User: What is the target?

Reply: It is a TorD family molecular chaperone from Aquificaceae.

User: I'm starting from a 66-residue minibinder.

Target: MEEGIKGIAFFYNTFSELFLTKDYYYLNQLCENMTTSDYSEHALRILEHINSRRLPAELDFIDEVSLLERDYREVDKNQLIMSYEHLGYRLEEGYEPDHIGIELKFLALLCVEEDITKAYINQYRFIHNRLSWLRHLEDALKGKGLMALKDCLSFLTSFLRDHKAFLMKQLRIEPSH

Starting binder: SSEFEIIWKFLKLKLNLILVPANETKEEVKEAKKEIKKEEKELRRERKKLASKVFAHFKKFFLGFQ

Computed backbone of the complex, before any changes:
């Protein structure tokens, strides 16, 4: 299995842990390693929020913003559950299928599917169709003054944009003229 | 490498506690939760080094999106 694809899975699980469990431990490690990459501006900004304790403080107030897709646009919850089941997974009791953290864990699993072509198609569709609501979450975080969490989400959405662009190239999907 | 494969197996096990493979029974999930708790306890003292190694190892991959 390609080593780089597993790195993408670790990336998405890092943000999943942040939003599902308020655990920013892996986010800290991710950002420390990304200061010498094209994402260095994102990484340095988030490290500042961690070191200044703005991020931990904001995590105490994260419940003031919904992390469920259904609160930003219409979601057929049963269809989403069936999408997980179609790909061979059932959601454990106690989790919401449209929570950003659950959607990110599913994307991480899609990144490590052994059929590369099927994996790329499923990743693209999920990012394009299912995760496009995250811009509304970013606006909601900003509106509540949760700027450190907004910056974390901004890193995630920047990476998702690059990942989608990579998938479009691999699948020969044309962007707009 | 074997170190990478150990880290990968751990991530996959954690993901599969929440998004469970459909062919796993409740007993298999219970056993997997026990194994994860044992490994997680051992790994907690090492997880900072582990996470750092993982992301340092994969930094070049993120550049490949360009």

Where does it sit?

Reply: Its two helices lie across a largely helical face of the target, including Phe10, Tyr26 and Phe159. A short strand between them pairs with the target's backbone around Arg90. All structures and outcomes here come from computation, with no binding measured.

User: The first round is W8Y, V20I and F65L. Binder Trp8 touches target Lys6 and Val112, Val20 pairs with target Arg90, and Phe65 rests among target Ile8, Phe159, Asp162, His163 and Phe166. I only have budget for predicted improvements. Does this qualify?

Reply: It doesn't; predicted binding is flat, so the starting design remains the baseline. Tyr8 keeps only target Lys6, and Leu65 only Phe166. Ile20 preserves the pairing and adds target Glu92, perhaps offsetting those losses.

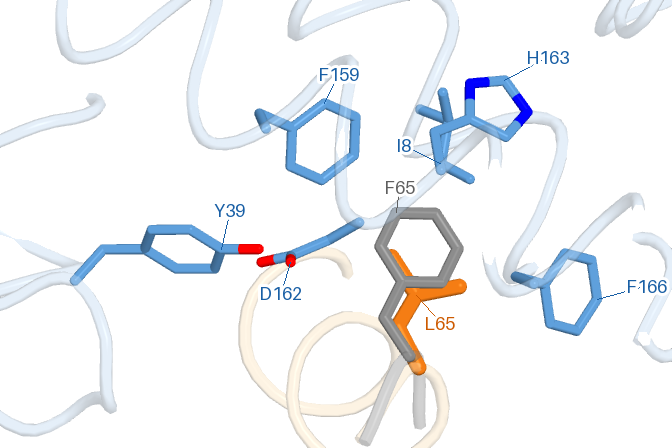
F65L beside target Ile8, Phe159 and Phe166, with the old side chain gray, the new one orange and target residues blue. Only one of the repeated predictions is pictured each time, with dashes for its possible hydrogen bonds; the discussion ignores those that don't recur across predictions.

User: Next come L19Y, S52H and F55Q. The strand's Leu19 nestles among target Tyr84, Leu91, Phe106 and Leu109. On the second helix, Ser52 grazes target Gln29 and Asn33, and Phe55 covers target Phe10 and Leu30. How does this fare against the baseline?

Reply: It fares far worse, and the prediction finds no reliable bound arrangement. Crowding at 19 or a polar amide on a greasy patch at 55 could be responsible.

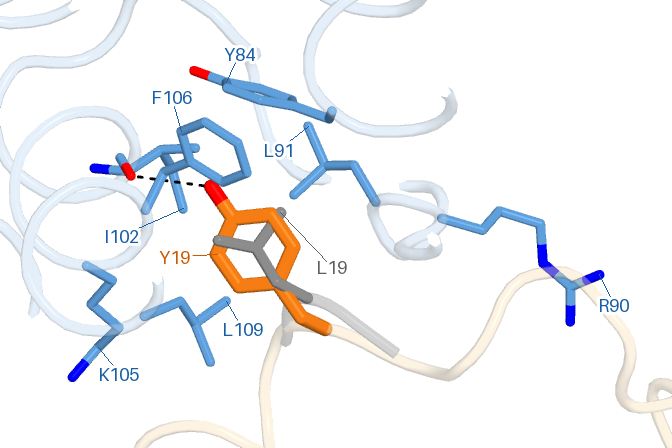
L19Y with target Tyr84, Leu91, Phe106 and Leu109.

User: Binder Phe4, on the first helix, leans on target Glu3 and Lys6. If F4Y were built, would it beat the baseline?

Reply: Probably not; they're predicted to be even, so the baseline stays. Tyr4 keeps both neighbors and hydrogen-bonds to Glu3's backbone, but an exposed bond competes with water and may add little.

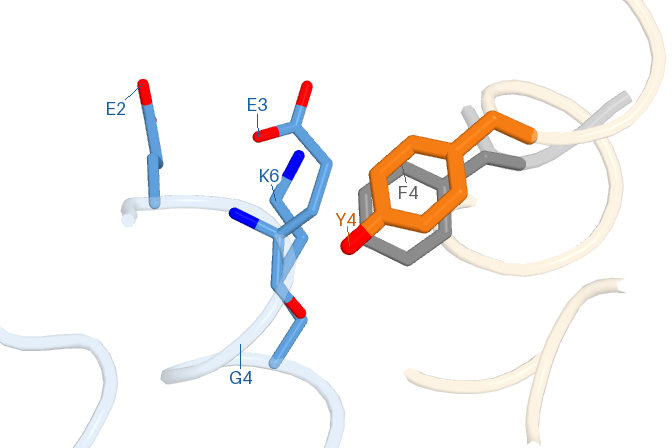
F4Y with target Glu3 and Lys6.

User: Binder Ala51 touches target Tyr26 and Gln29, and the terminal Gln66 touches target Asp38. Do A51L and Q66F leave predicted affinity intact?

Reply: Predicted affinity actually increases, making this the baseline. Leu51 also reaches target Tyr25, while Phe66 settles against target Ile8, Phe159, Asp162, His163 and Phe166. Both probably bury more nonpolar surface, though their contributions can't be separated.

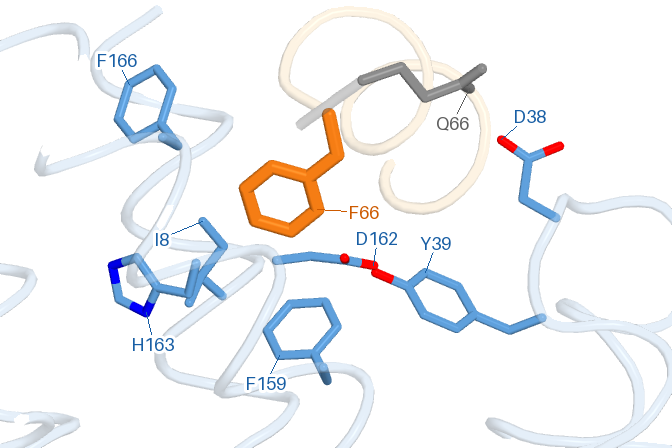
Q66F with target Asp38, Phe159, His163 and Phe166.

User: Binder Phe55 contacts target Phe10, Gln29, Leu30 and Asn33. Does F55M earn a place in my budget?

Reply: It does; predicted binding goes up, and the substitution is kept. Met55 holds those contacts except Gln29. A slimmer, flexible hydrophobic chain may fit this patch more comfortably than a ring.

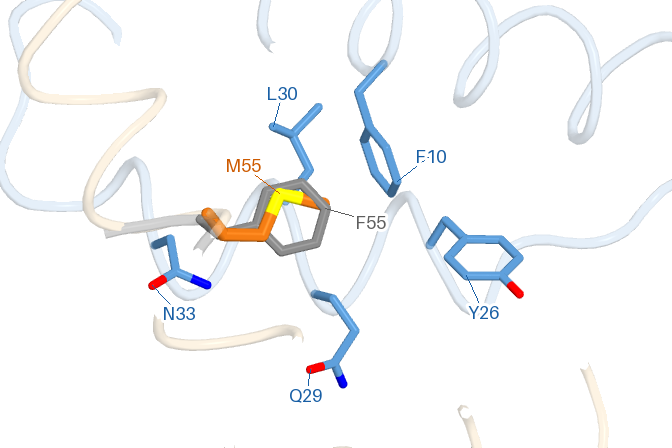
F55M with target Phe10, Leu30 and Asn33.

User: Now W8D, E24Q and F66V. Binder Trp8 lies against target Lys6, Ala9 and Val112, loop residue Glu24 makes a backbone hydrogen bond with target Arg90, and Phe66 covers the target's Phe159 patch. How does this compare?

Reply: It is predicted to fare far worse. Gln24 keeps its bond, but Asp8 trades its packing for a salt bridge to target Lys6, and Val66 only brushes target Asp38 and Asp162. The charge pair probably can't repay the lost burial.

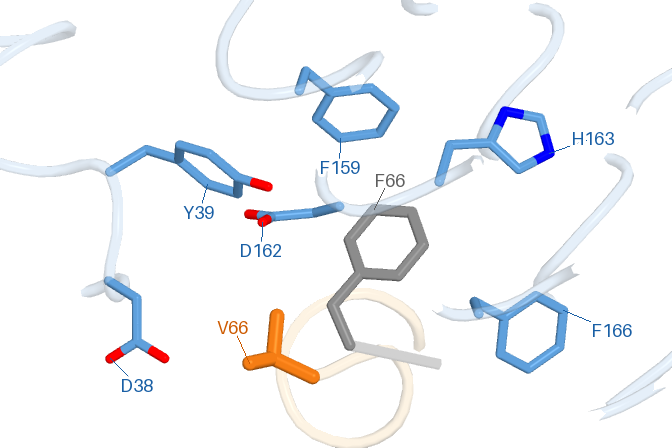
F66V with target Asp38, Phe159, Asp162 and Phe166.

User: Take P21Y, R44I and F66S. The strand's Pro21 touches target Tyr89, binder Arg44 salt-bridges target Asp23 beside Tyr25 and Tyr26, and Phe66 sits by target Phe159 and Phe166. Would this variant beat the baseline?

Reply: Probably not; it would fall far short, with no dependable modelled complex. Losing proline's rigidity, a salt bridge and an aromatic contact could each matter.

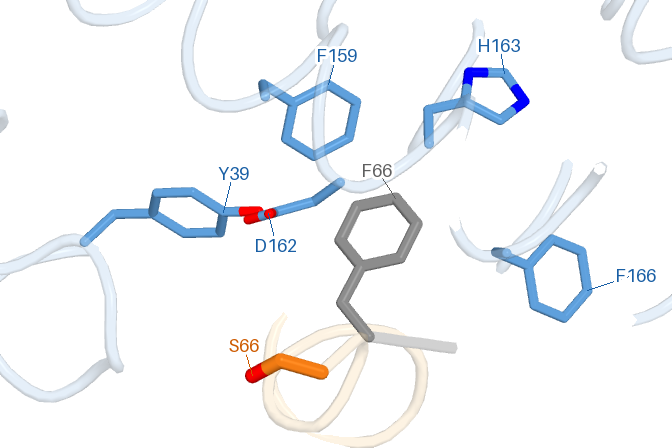
F66S, laid onto the earlier design's pose, with target Phe159, His163 and Phe166.

User: What about V20A, L43V and F58H? Binder Val20 pairs with and rests on target Arg90. On the second helix, Leu43 skims target Tyr26, and Phe58 covers target Lys6, Gly7 and Phe10. Is affinity preserved?

Reply: No, predicted affinity drops. Ala20 keeps only the backbone bond, and Val43 remains peripheral. His58 hydrogen-bonds to target Glu3's backbone but leaves Phe10. Reduced nonpolar packing is a plausible cause.

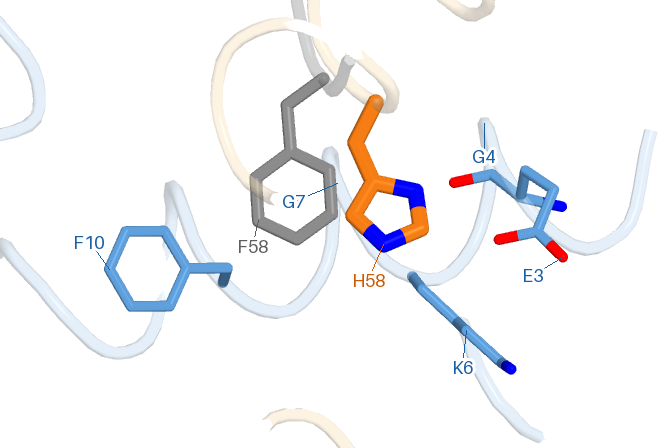
F58H with target Glu3, Gly7 and Phe10.

User: Then L19F and S52K. Binder Leu19 occupies the pocket around target Tyr84 and Phe106, while Ser52 hardly reaches target Asn33. Is this worth my budget?

Reply: It isn't; predicted binding goes down sharply. Phe19 keeps the pocket contacts and adds target Ile102, while Lys52 finds no lasting partner. The contacts don't explain the drop. A ring may strain the pocket, but both aromatic substitutions at 19 come with a change at 52.

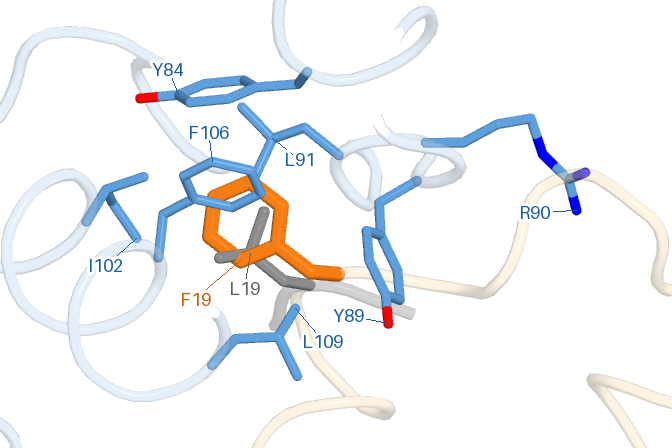
L19F with target Tyr84, Ile102, Phe106 and Leu109.

User: Consider F10W, R44F and F65L. The binder's own Phe10 touches target Tyr26, Arg44 bridges to target Asp23, and Phe65 now meets target Met1, Gly4, Ile5, Ile8 and Phe166. How does it fare?

Reply: Far worse, by the prediction. Trp10 adds the target's Phe10, but Phe44 only grazes target Tyr25, and Leu65 only Phe166. F65L is tolerated in the first round's combination, so suspicion leans toward the lost salt bridge or bulkier Trp10.

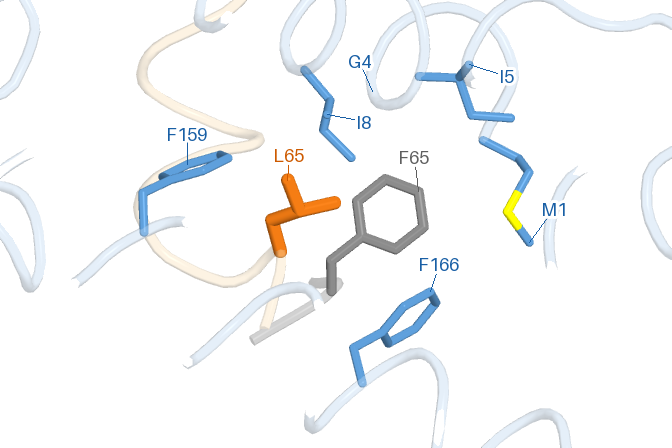
F65L with target Ile5, Ile8 and Phe166.

User: Suppose F4Y is paired with K48I. Binder Phe4 touches target Glu3, and Lys48 sits at the fringe of target Tyr25 and Gln29. Would that outdo the baseline?

Reply: Probably not; it is predicted to fall short. Both positions keep their neighbors, offering no clear explanation. F4Y alone is neutral on the starting design, hinting that isoleucine is unwelcome at the edge position 48.

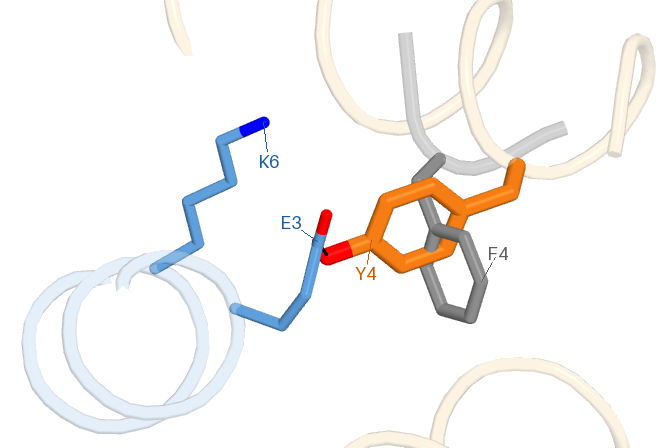
F4Y with target Glu3 and Lys6.

User: Next are I18V, L43F and F62L. Binder Ile18, just before the strand, pairs with target Glu92 and touches Tyr95 and Lys105. Leu43 skims target Tyr26, and Phe62 contacts target Gly7, Ile8, Phe11, Met34 and Phe159. Does affinity hold?

Reply: Predicted affinity rises, and all three join the baseline. Val18 keeps its contacts, Phe43 rests on target Tyr25 and Tyr26, and Leu62 retains just Phe159. Binder Ser52 also gains a hydrogen bond to target Asn33. The new aromatic packing may help, or the smaller Leu62 may let the helix settle.

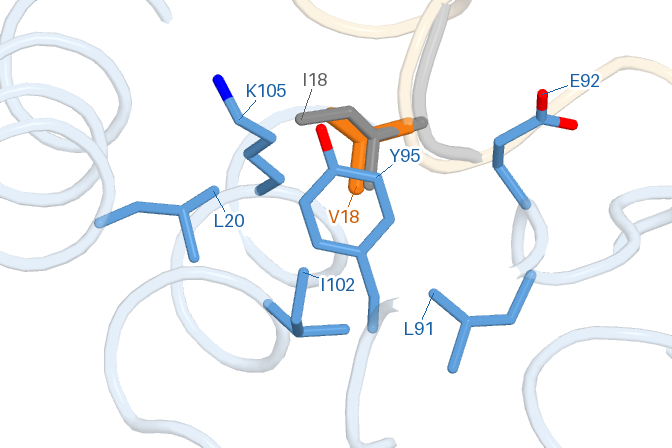
I18V with target Glu92, Tyr95 and Lys105.

User: Now L11Y, K48E and F61N. Binder Leu11 lies on target Ala9, Phe10 and Asn13, Lys48 on target Gln29, and Phe61 on target Gly4, Ile5, Ile8 and Phe166. Does this qualify for my budget?

Reply: It doesn't; predicted binding falls steeply. Tyr11 shifts to target Phe10 and Tyr26, Glu48 hydrogen-bonds to target Tyr25, and Asn61 hardly reaches the target. Uncovering the nonpolar patch at 61 is a likely cost, though Tyr11 may also fit poorly.

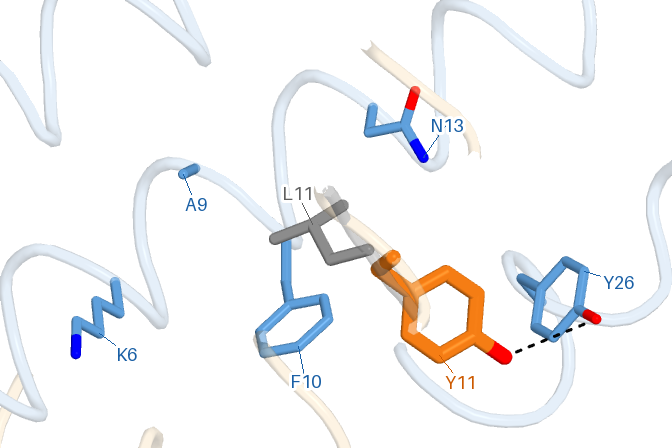
L11Y with target Ala9, Phe10, Asn13 and Tyr26.

User: Binder Phe10 touches target Tyr26, and Leu62 touches target Phe159. How do F10Y and L62Y compare with the baseline?

Reply: They fare far worse in the prediction. Tyr10 hydrogen-bonds to target Tyr26 and Tyr62 adds target Tyr39, but binder Ser52, Met55 and Phe58 lose their links to target Asn33, Met34 and Phe159, respectively. Tyr62 may displace the second helix.

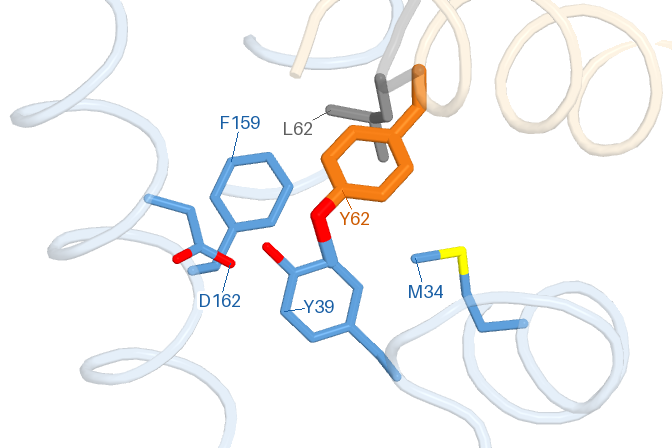
L62Y with target Met34, Tyr39 and Phe159.

User: Try I7F, E40D and M55I. Binder Ile7 has no consistent partner, Glu40 hydrogen-bonds to target Tyr26 near the like-charged Asp23, and Met55 touches target Phe10, Leu30, Asn33 and Met34. Would this beat the baseline?

Reply: Most likely, yes; predicted binding improves, and all three are kept. Phe7 reaches target Phe10, while Ile55 retains Leu30 and Asn33. The shorter Asp40 keeps its hydrogen bond without approaching Asp23 so closely. Added packing and reduced repulsion may both contribute.

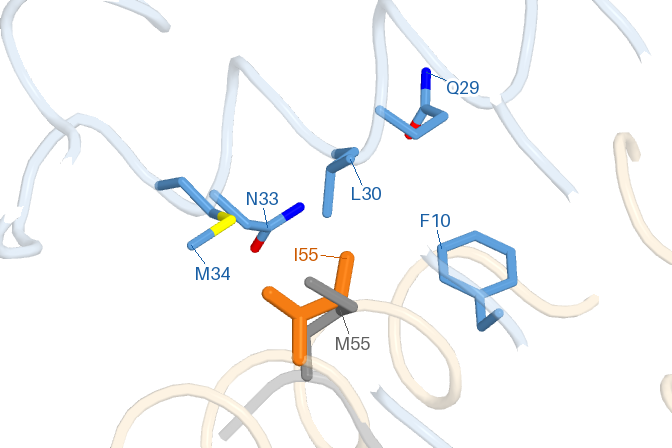
M55I with target Phe10, Leu30, Asn33 and Met34.

User: Which design comes out best?

Reply: That last one, predicted to bind far better than the start, with a confidently modelled interface. It carries I7F, I18V, E40D, L43F, A51L, F55I, F62L and Q66F.

Final binder: SSEFEIFWKFLKLKLNLVLVPANETKEEVKEAKKEIKKEDKEFRRERKKLLSKVIAHFKKFLLGFF

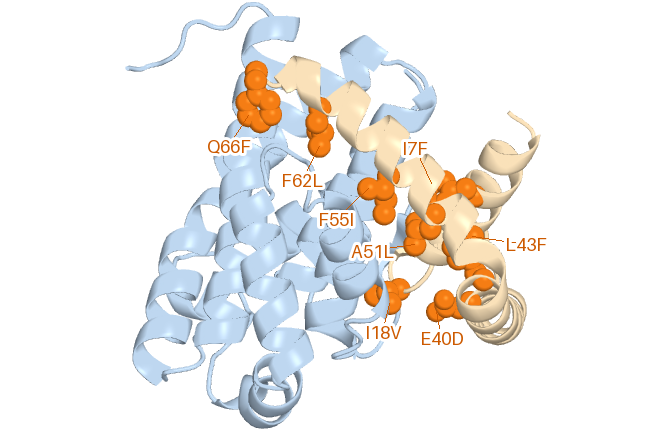
The final complex, with the target pale blue, the binder pale orange and side chains that differ from the start as orange spheres.

User: So what does this target want from a binder?

Reply: The predictions favor broad hydrophobic coverage anchored by backbone pairing, though most positions change only in combination. Binder residues 18, 20 and 22 pair with target Glu92, Arg90 and Gly88, with leucine at 19 in the adjoining pocket.

Around target Phe10 and Tyr26, the favored binder has phenylalanines at 7, 10 and 43, leucines at 11 and 51, and methionine or isoleucine at 55. Trp8 covers target Lys6 and Val112. Phenylalanines at 58, 61 and 65, with leucine at 62, cover the target's Ile8, Phe159 and Phe166 patch, and Phe66 finishes at its rim by Tyr39. Polar support comes from binder Arg44 with target Asp23, Asp40 with target Tyr26, and Ser52 with target Asn33.

The predictions disfavor combinations that put rings at 19, large residues at 52, tyrosine at 11 or 62, or small or polar residues at 8, 55, 58, 61 or 66, as well as those removing Arg44. Above all, they discourage trading nonpolar packing for a lone hydrogen bond or salt bridge.